# Shaping a nanobody against a TorD/DmsD family chaperone

A glutamate set among aromatic side chains on a helix is the landmark of this site. It belongs to our target, a TorD/DmsD family molecular chaperone from Deferribacterales, and the binder is a 113-residue nanobody.

Target sequence: MDYIKVNVISHILSVFFYDPKDIFADESEELFKEYEEVIRDYGSEYLDVFKNIKNSFYQLDLEELRVDYAKLFVGPFKLLAYPYGSVYLEEEKLLNGITTKEVEKLYLRANLELSDVKNVTADHIAVELEFISYMAHKLSENSNDNESLEILSEFIEKYYRPFASQLSKDIIKNAETEFYKNIGKMLELFTESLSNLDLSKKY

Starting nanobody: QVQLQESGGGLVQPGGSLRLSCAASGTPGFYSLNGWYRQAPGKERELVASIMVFSLISYAESVEGRFTISRDNVKNTLYLQMNSLKPEDTAMYYCRDFFGRSWGQGTQVTVSS

Structure prediction before any mutation:
Amino acid sequence: MDYIKVNVISHILSVFFYDPKDIFADESEELFKEYEEVIRDYGSEYLDVFKNIKNSFYQLDLEELRVDYAKLFVGPFKLLAYPYGSVYLEEEKLLNGITTKEVEKLYLRANLELSDVKNVTADHIAVELEFISYMAHKLSENSNDNESLEILSEFIEKYYRPFASQLSKDIIKNAETEFYKNIGKMLELFTESLSNLDLSKKY
Amino acid sequence: QVQLQESGGGLVQPGGSLRLSCAASGTPGFYSLNGWYRQAPGKERELVASIMVFSLISYAESVEGRFTISRDNVKNTLYLQMNSLKPEDTAMYYCRDFFGRSWGQGTQVTVSS
Repeated sequence: MDYIKVNVISHILSVFFYDPKDIFADESEELFKEYEEVIRDYGSEYLDVFKNIKNSFYQLDLEELRVDYAKLFVGPFKLLAYPYGSVYLEEEKLLNGITTKEVEKLYLRANLELSDVKNVTADHIAVELEFISYMAHKLSENSNDNESLEILSEFIEKYYRPFASQLSKDIIKNAETEFYKNIGKMLELFTESLSNLDLSKKY
Repeated sequence: QVQLQESGGGLVQPGGSLRLSCAASGTPGFYSLNGWYRQAPGKERELVASIMVFSLISYAESVEGRFTISRDNVKNTLYLQMNSLKPEDTAMYYCRDFFGRSWGQGTQVTVSS
């Protein structure tokens, strides 16, 4: 596995799933420039979809982005693209399910704690993408870390891929802005790339 | 390229406290895997604490409960609050950006009676 690419792409995706008001302030041009440079260096197959995200951002104001964000990911009564694993993985489709607890256990095995800064659970897509990015970084520095490889493999196969593959389809279908539609496409591309991964091999 | 500057080190007695800061300048990146590392004489550099955005935090077992990592996104600054310091915490402390392209020069922490 190209752990550096997984680290970079998963991080960039995780950032785009936070509230636009928290991420896109007066420094958005510098953010997009930095991300384009690292994508060109480490994940060039994502460059076209990322440029679409960047270009669509500049065609919208922040309020348009926040309205689409709220409709897709926050809406209290309709599950358009609700970004939590338990909603996709469990029959009851509710927050804080059994799979949420299992994800928390994997974070603890990896010596990670979930901060209480915002009202998100461990299986929010942004948190899961941060976890993949963190674990890929660890493995890029020590590919012989068998425990980290086992944790990441179980996480991707059981909790991430079944969730993110369906979430990306819902985003692409329901997004009103090209910005979020292309984030959905980037998530889909990234999630599919992980399905070809042989996490059982060290070499 | 991001430039990192650590500060806040010094000499302190066992049981004391220090607060380390890492200021980032240059391209303002969004840091999800910002970490504090340390290197004692004759040892390899080890991760002390990491913080991703505001969600996931990791601590080395040897500092758990004594050290607290935090981040000020407005100032683009990473902090390490170190309490109940022990002689074995003596090391050069470094910060690192998410993409692994930058290290700071380090700040020395010495815990000695």

Residues are numbered sequentially along each chain, not by an antibody scheme. All structures and shifts in binding are computed, and none is confirmed by experiment.

At the start, the binder's CDR2 lies against that glutamate, E130, and pairs backbones with the target's E113 and S115. CDR1 rests near target I23 and E30, while CDR3 meets the helices carrying H11 and E34. Each variant is made from the working design, the best so far, and compared with it.

## 1. Positions 30 and 31

Q: What happens when F30K and Y31V replace two aromatic residues in CDR1?

A: The pair brings a predicted gain and becomes the working design. The binder's Y31 only grazes target H11, whereas V31 settles against V15 and I23, plausibly a better fit for a small nonpolar group. K30 gives up the phenylalanine's contact with I23 and brushes D22, and the binder's R96 loses its salt bridge to E141. Neither change can be credited alone.

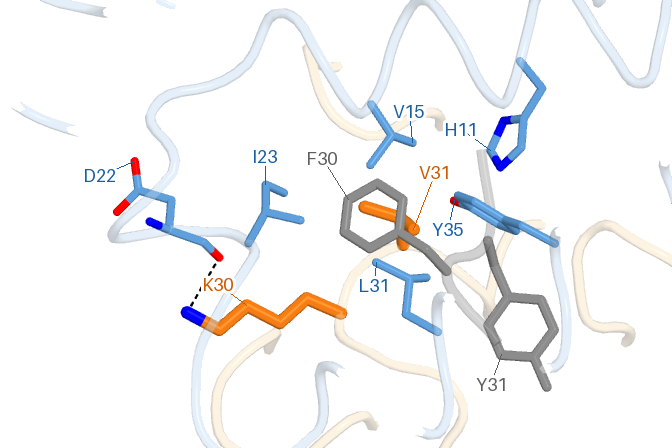
Y31V and F30K near target H11, V15, D22 and I23, with old side chains gray, new ones orange and target residues blue. Throughout, dashed lines are the polar contacts of just the one model drawn; a bond that most other predictions lack is treated as absent in the text.

## 2. Position 99

Q: How does F99L, a smaller hydrophobe in CDR3, fare?

A: It is predicted to bind worse and is dropped. F99 spans target V8, H11, E34, Y35 and V38, while leucine reaches only V8 and H11. The lost coverage probably explains the cost in this setting.

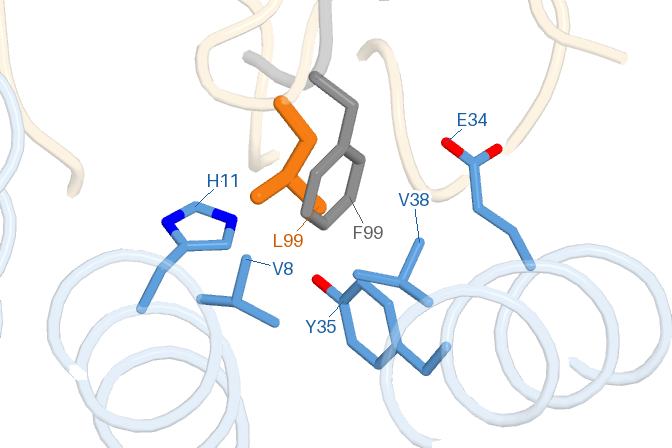
F99L beside target V8, H11, E34, Y35 and V38.

## 3. Positions 52 and 54

Q: What follows from M52K and F54I together in CDR2?

A: A large predicted loss, so neither stays. K52 keeps the methionine's contact with target E130 but forms no salt bridge, and it loses Y134. I54 still meets Y18 and adds K118, but lacks the backbone hydrogen bond to E130. A poorly paired charge or a disturbed loop could be responsible.

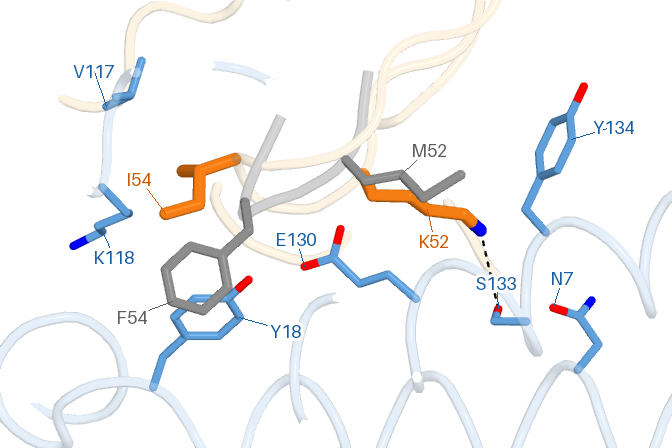
F54I and M52K with target Y18, K118, E130 and Y134.

## 4. Position 52

Q: And M52I, which trades a flexible side chain for a branched one?

A: This is expected to help, and it joins the working design. Isoleucine touches the same target residues, E130 and Y134. Its binder neighbour V53 gains contact with H11 and a backbone hydrogen bond to E130, suggesting that the stiffer side chain seats the loop better.

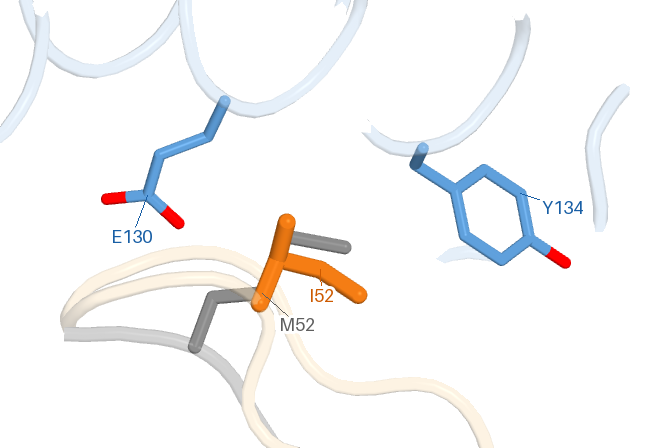
M52I against target E130 and Y134.

## 5. Position 58

Q: What does S58G do by removing a CDR2 side chain?

A: Predicted binding holds level, and serine stays. Glycine leaves target Y134 and only skims N111 and L112. New backbone hydrogen bonds, from binder V31 to H11 and from F54 and S55 to S115, may compensate.

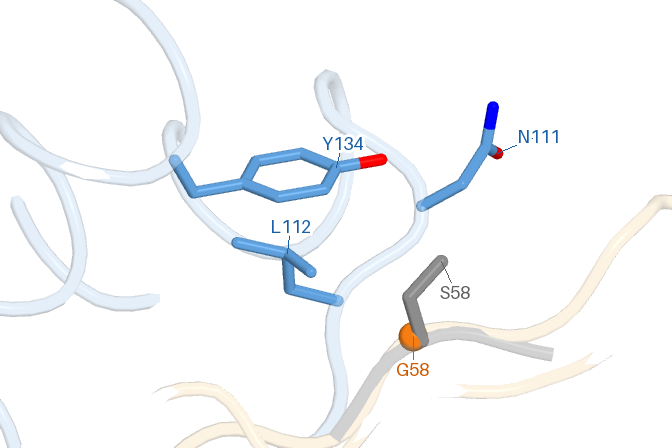
S58G near target N111, L112 and Y134.

## 6. Position 54

Q: What comes of putting a positive charge in CDR2 with F54R?

A: The variant is about equal by the score and is set aside. F54 lies against target Y18, I23 and K118. Arginine keeps Y18 and the backbone bond to E130, and exchanges the others for D22, without a salt bridge. It looks like an even trade.

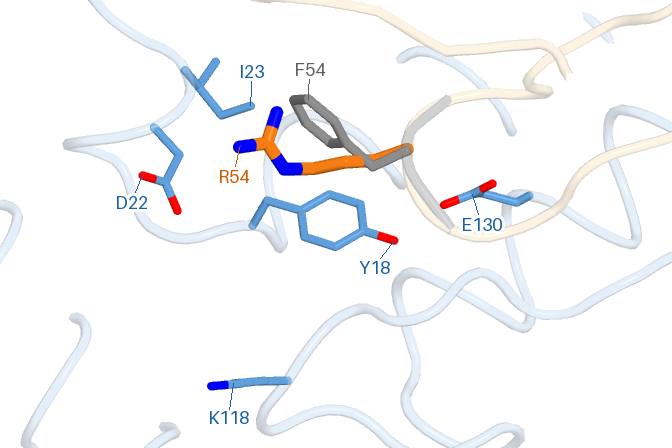
F54R among target Y18, D22, I23, K118 and E130.

## 7. Positions 53 to 55

Q: How does CDR2 respond to V53G, F54R and S55G at once?

A: The set is predicted to impair binding severely and is discarded. The binder's V53 touches target H11, V15, Y18 and E130, while G53 hardly reaches even E130. G55 loses the serine's hydrogen bond to Y18 and its contact with V127, and binder L56 loses its backbone bond to E130. Since F54R alone is neutral, suspicion falls on the glycines, which remove side chains and may loosen the loop.

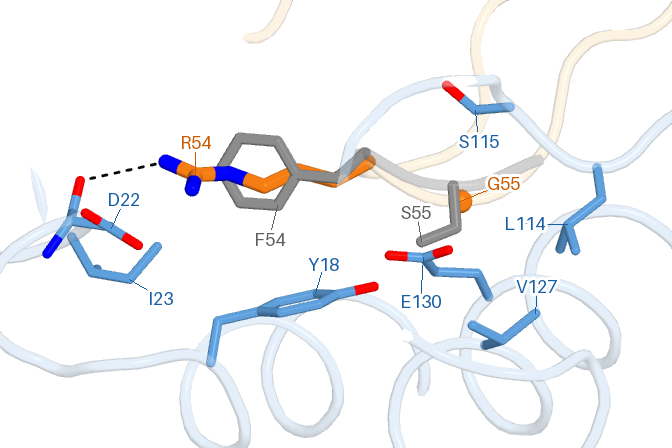
F54R and S55G with target Y18, S115, V127 and E130.

## 8. Position 55

Q: What about S55G by itself?

A: It is predicted to bind far worse, so serine remains. Glycine preserves the backbone pairing with target S115 but loses the hydrogen bonds to Y18 and E130 and the contact with V127. The binder's V53 also leaves H11 and V15. This small polar residue seems to position the whole loop tip.

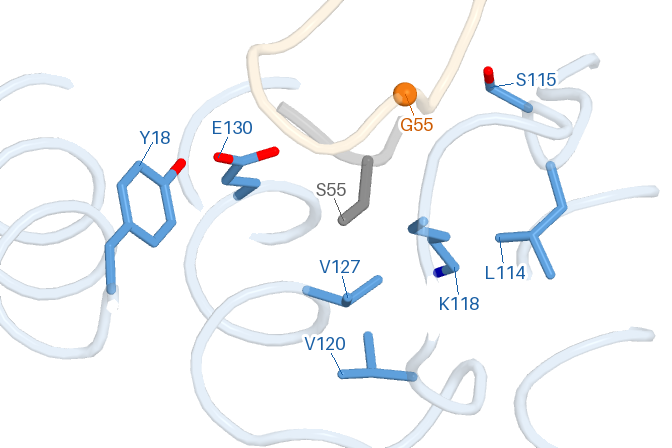
S55G beside target Y18, S115, V127 and E130.

## 9. Position 98

Q: What is the effect of F98Y, which adds a hydroxyl in CDR3?

A: Predicted binding is essentially unchanged, and F98 stays. Both rings lie against target H11. Tyrosine turns a simple contact with N7 into a hydrogen bond and adds another to S133. Such bonds may only repay the cost of taking the hydroxyl out of water.

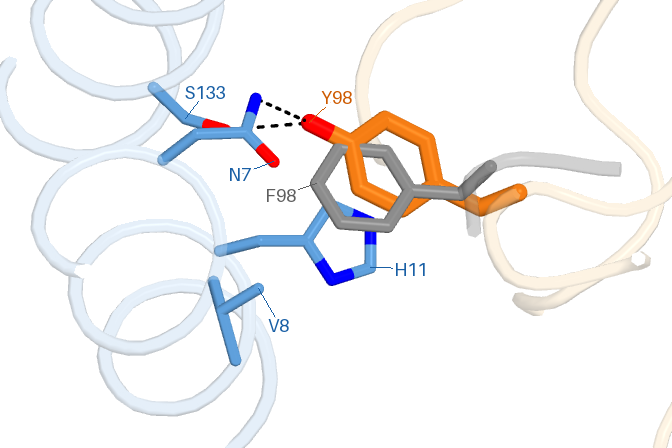
F98Y near target N7, H11 and S133.

## 10. Positions 56, 99 and 101

Q: Where do L56M in CDR2 and F99V and R101Y in CDR3 lead?

A: To a tie by the score, and none is kept. M56 retains target Y107, E130 and F131 but swaps L114 and V127 for L112. V99 touches just H11 and V38, and binder F98 leaves N7 and H11. Where R101 makes only glancing contacts, Y101 meets I4, Y42 and H137 and hydrogen-bonds to N7 and S140. Gains there may mask losses elsewhere.

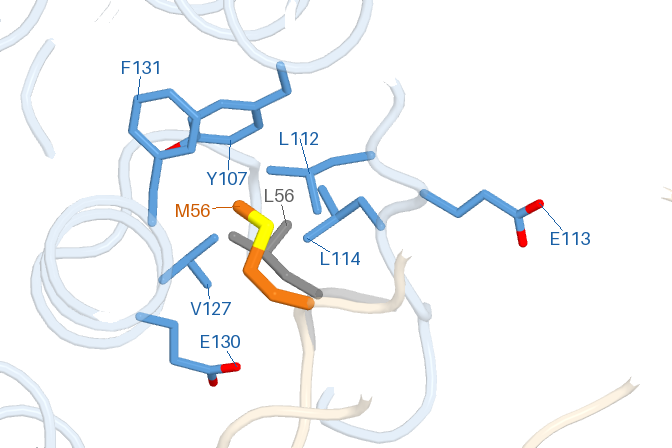
L56M among target Y107, L112, L114, V127 and F131.

## 11. Position 31

Q: How does the slightly larger side chain of V31I do in CDR1?

A: It is expected neither to help nor to hurt, so valine stays. Either residue rests against target V15, and the extra carbon finds no new partner. A new hydrogen bond from binder S32 to E34 brings no evident benefit.

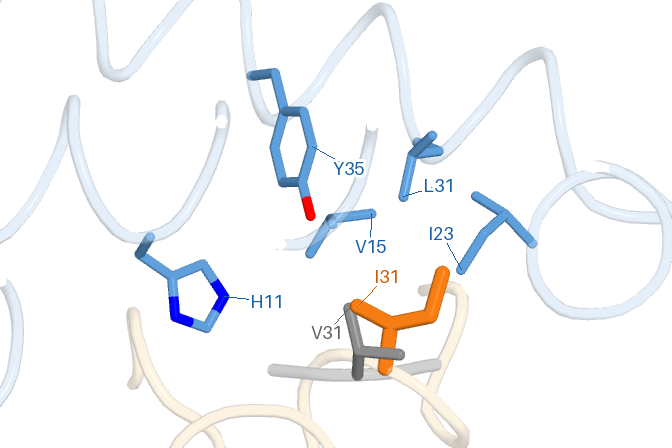
V31I near target H11, V15 and I23.

## 12. Positions 54, 56 and 101

Q: What results from F54H and L56D in CDR2 with R101H in CDR3?

A: The variant is far inferior by the score and is abandoned. The model cannot place it reliably on the target, so its contacts are unknown. L56 normally nestles among target Y107, L114, V127 and F131, beside E130. Aspartate there would bury a charge next to a like charge, a likely culprit, though the histidines may contribute.

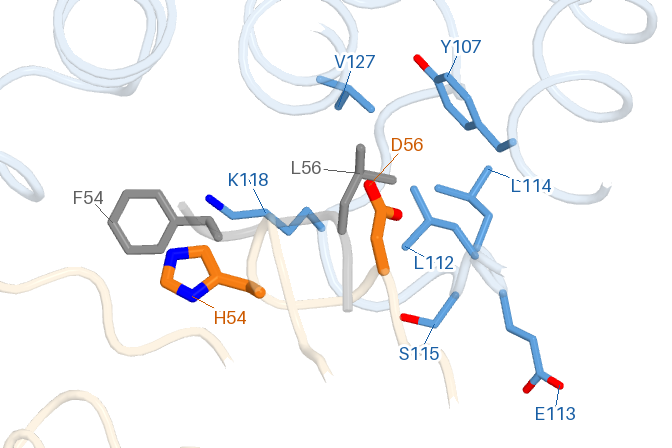
L56D and F54H with target Y107, L114, K118 and V127.

## 13. Position 99

Q: What does a hydroxyl on this CDR3 ring, F99Y, do?

A: There is no clear predicted gain or loss, and F99 is retained. Tyrosine keeps target V8, E34 and V38 but loses Y35, and its hydroxyl finds no hydrogen-bond partner. The patch appears to tolerate either ring.

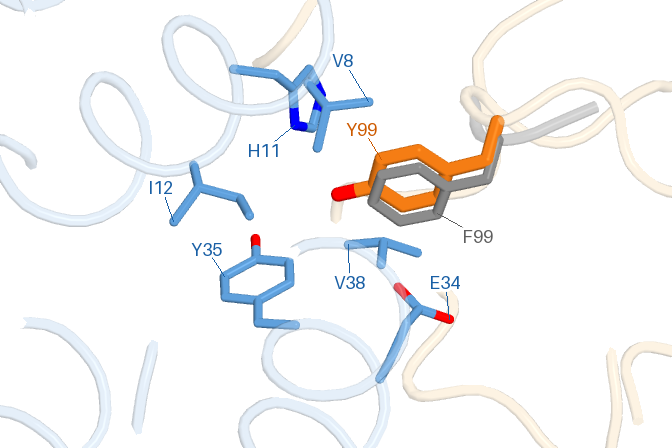
F99Y beside target V8, E34, Y35 and V38.

## 14. Positions 33, 54 and 99

Q: What happens when L33S in CDR1 accompanies F54R and F99L?

A: Together they are predicted to improve binding, and all enter the working design. The binder's L33 has no steady partner, whereas S33 hydrogen-bonds to target H11. R54 now forms a salt bridge with D22, and L99 reaches Y35 and V38 as well as V8 and H11. Binder T27 and K30 gain hydrogen bonds to E34 and the I23 backbone, although V53 loses some contacts.

Singly, on earlier designs, F54R is neutral and F99L unfavorable. Serine may let the loops settle differently, but it is never tested alone, so the credit belongs to the combination.

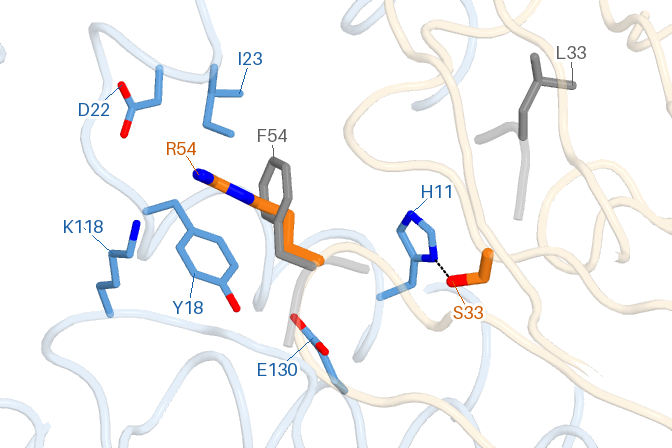
F54R and L33S with target H11, Y18, D22 and E130.

## 15. Position 58

Q: How does a large ring in CDR2, S58Y, compare?

A: It is predicted to bind about as well and is not adopted. Tyrosine keeps the contact with target Y134 and adds N111. With glycine also neutral, side-chain size seems to matter little here.

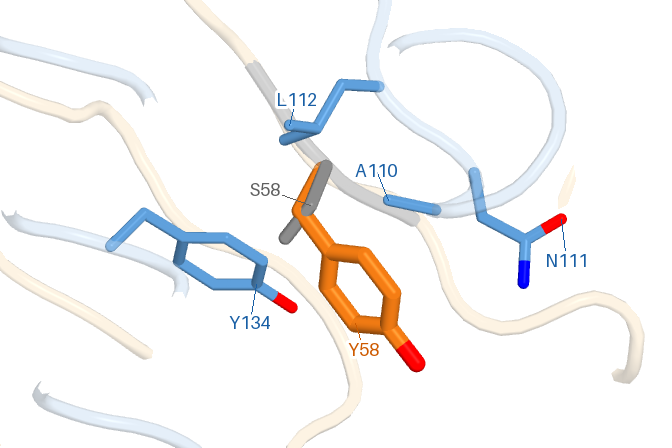
S58Y near target N111 and Y134.

## What this target wants

The best design is variant 14, carrying F30K, Y31V, L33S, M52I, F54R and F99L. It is predicted to bind far better than the starting nanobody, with a confidently modelled interface.

Final nanobody: QVQLQESGGGLVQPGGSLRLSCAASGTPGKVSSNGWYRQAPGKERELVASIIVRSLISYAESVEGRFTISRDNVKNTLYLQMNSLKPEDTAMYYCRDFLGRSWGQGTQVTVSS

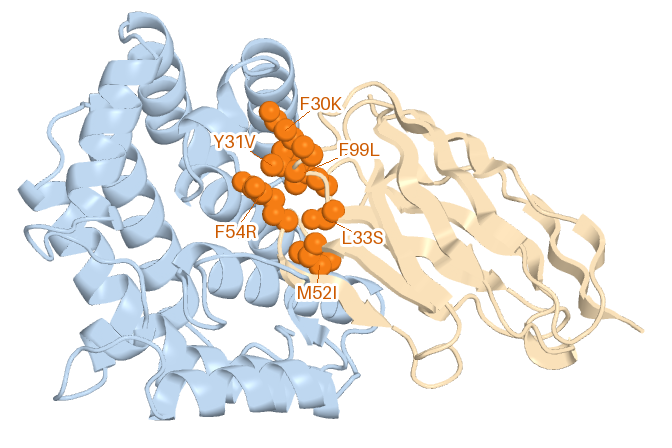
The final complex, with the target pale blue, the binder pale orange and side chains that differ from the start as orange spheres.

The predictions favor a well-seated CDR2 around target E130. That means a branched hydrophobe at binder position 52 against Y134, serine at 55 bonding to Y18, and a hydrophobe such as leucine at 56 among Y107, L114, V127 and F131. Binder residues 55 and 57 pair backbones with S115 and E113, while 58 is permissive.

In CDR1, they favor valine or isoleucine at 31 against target V15. As parts of combinations, they also favor serine at 33 for H11, and positive side chains at 30 and at CDR2 position 54 for the acidic D26 and D22. CDR3 position 99 wants nonpolar coverage of V8, Y35 and V38, which leucine supplies only in the right context.

The clearest thing to avoid is glycine at binder position 55. Lysine at 52, glycine at 53 and aspartate at 56 are suspect too, although each appears only alongside other changes. Extra hydrogen bonds, as with tyrosine at 98, do not by themselves guarantee a predicted gain.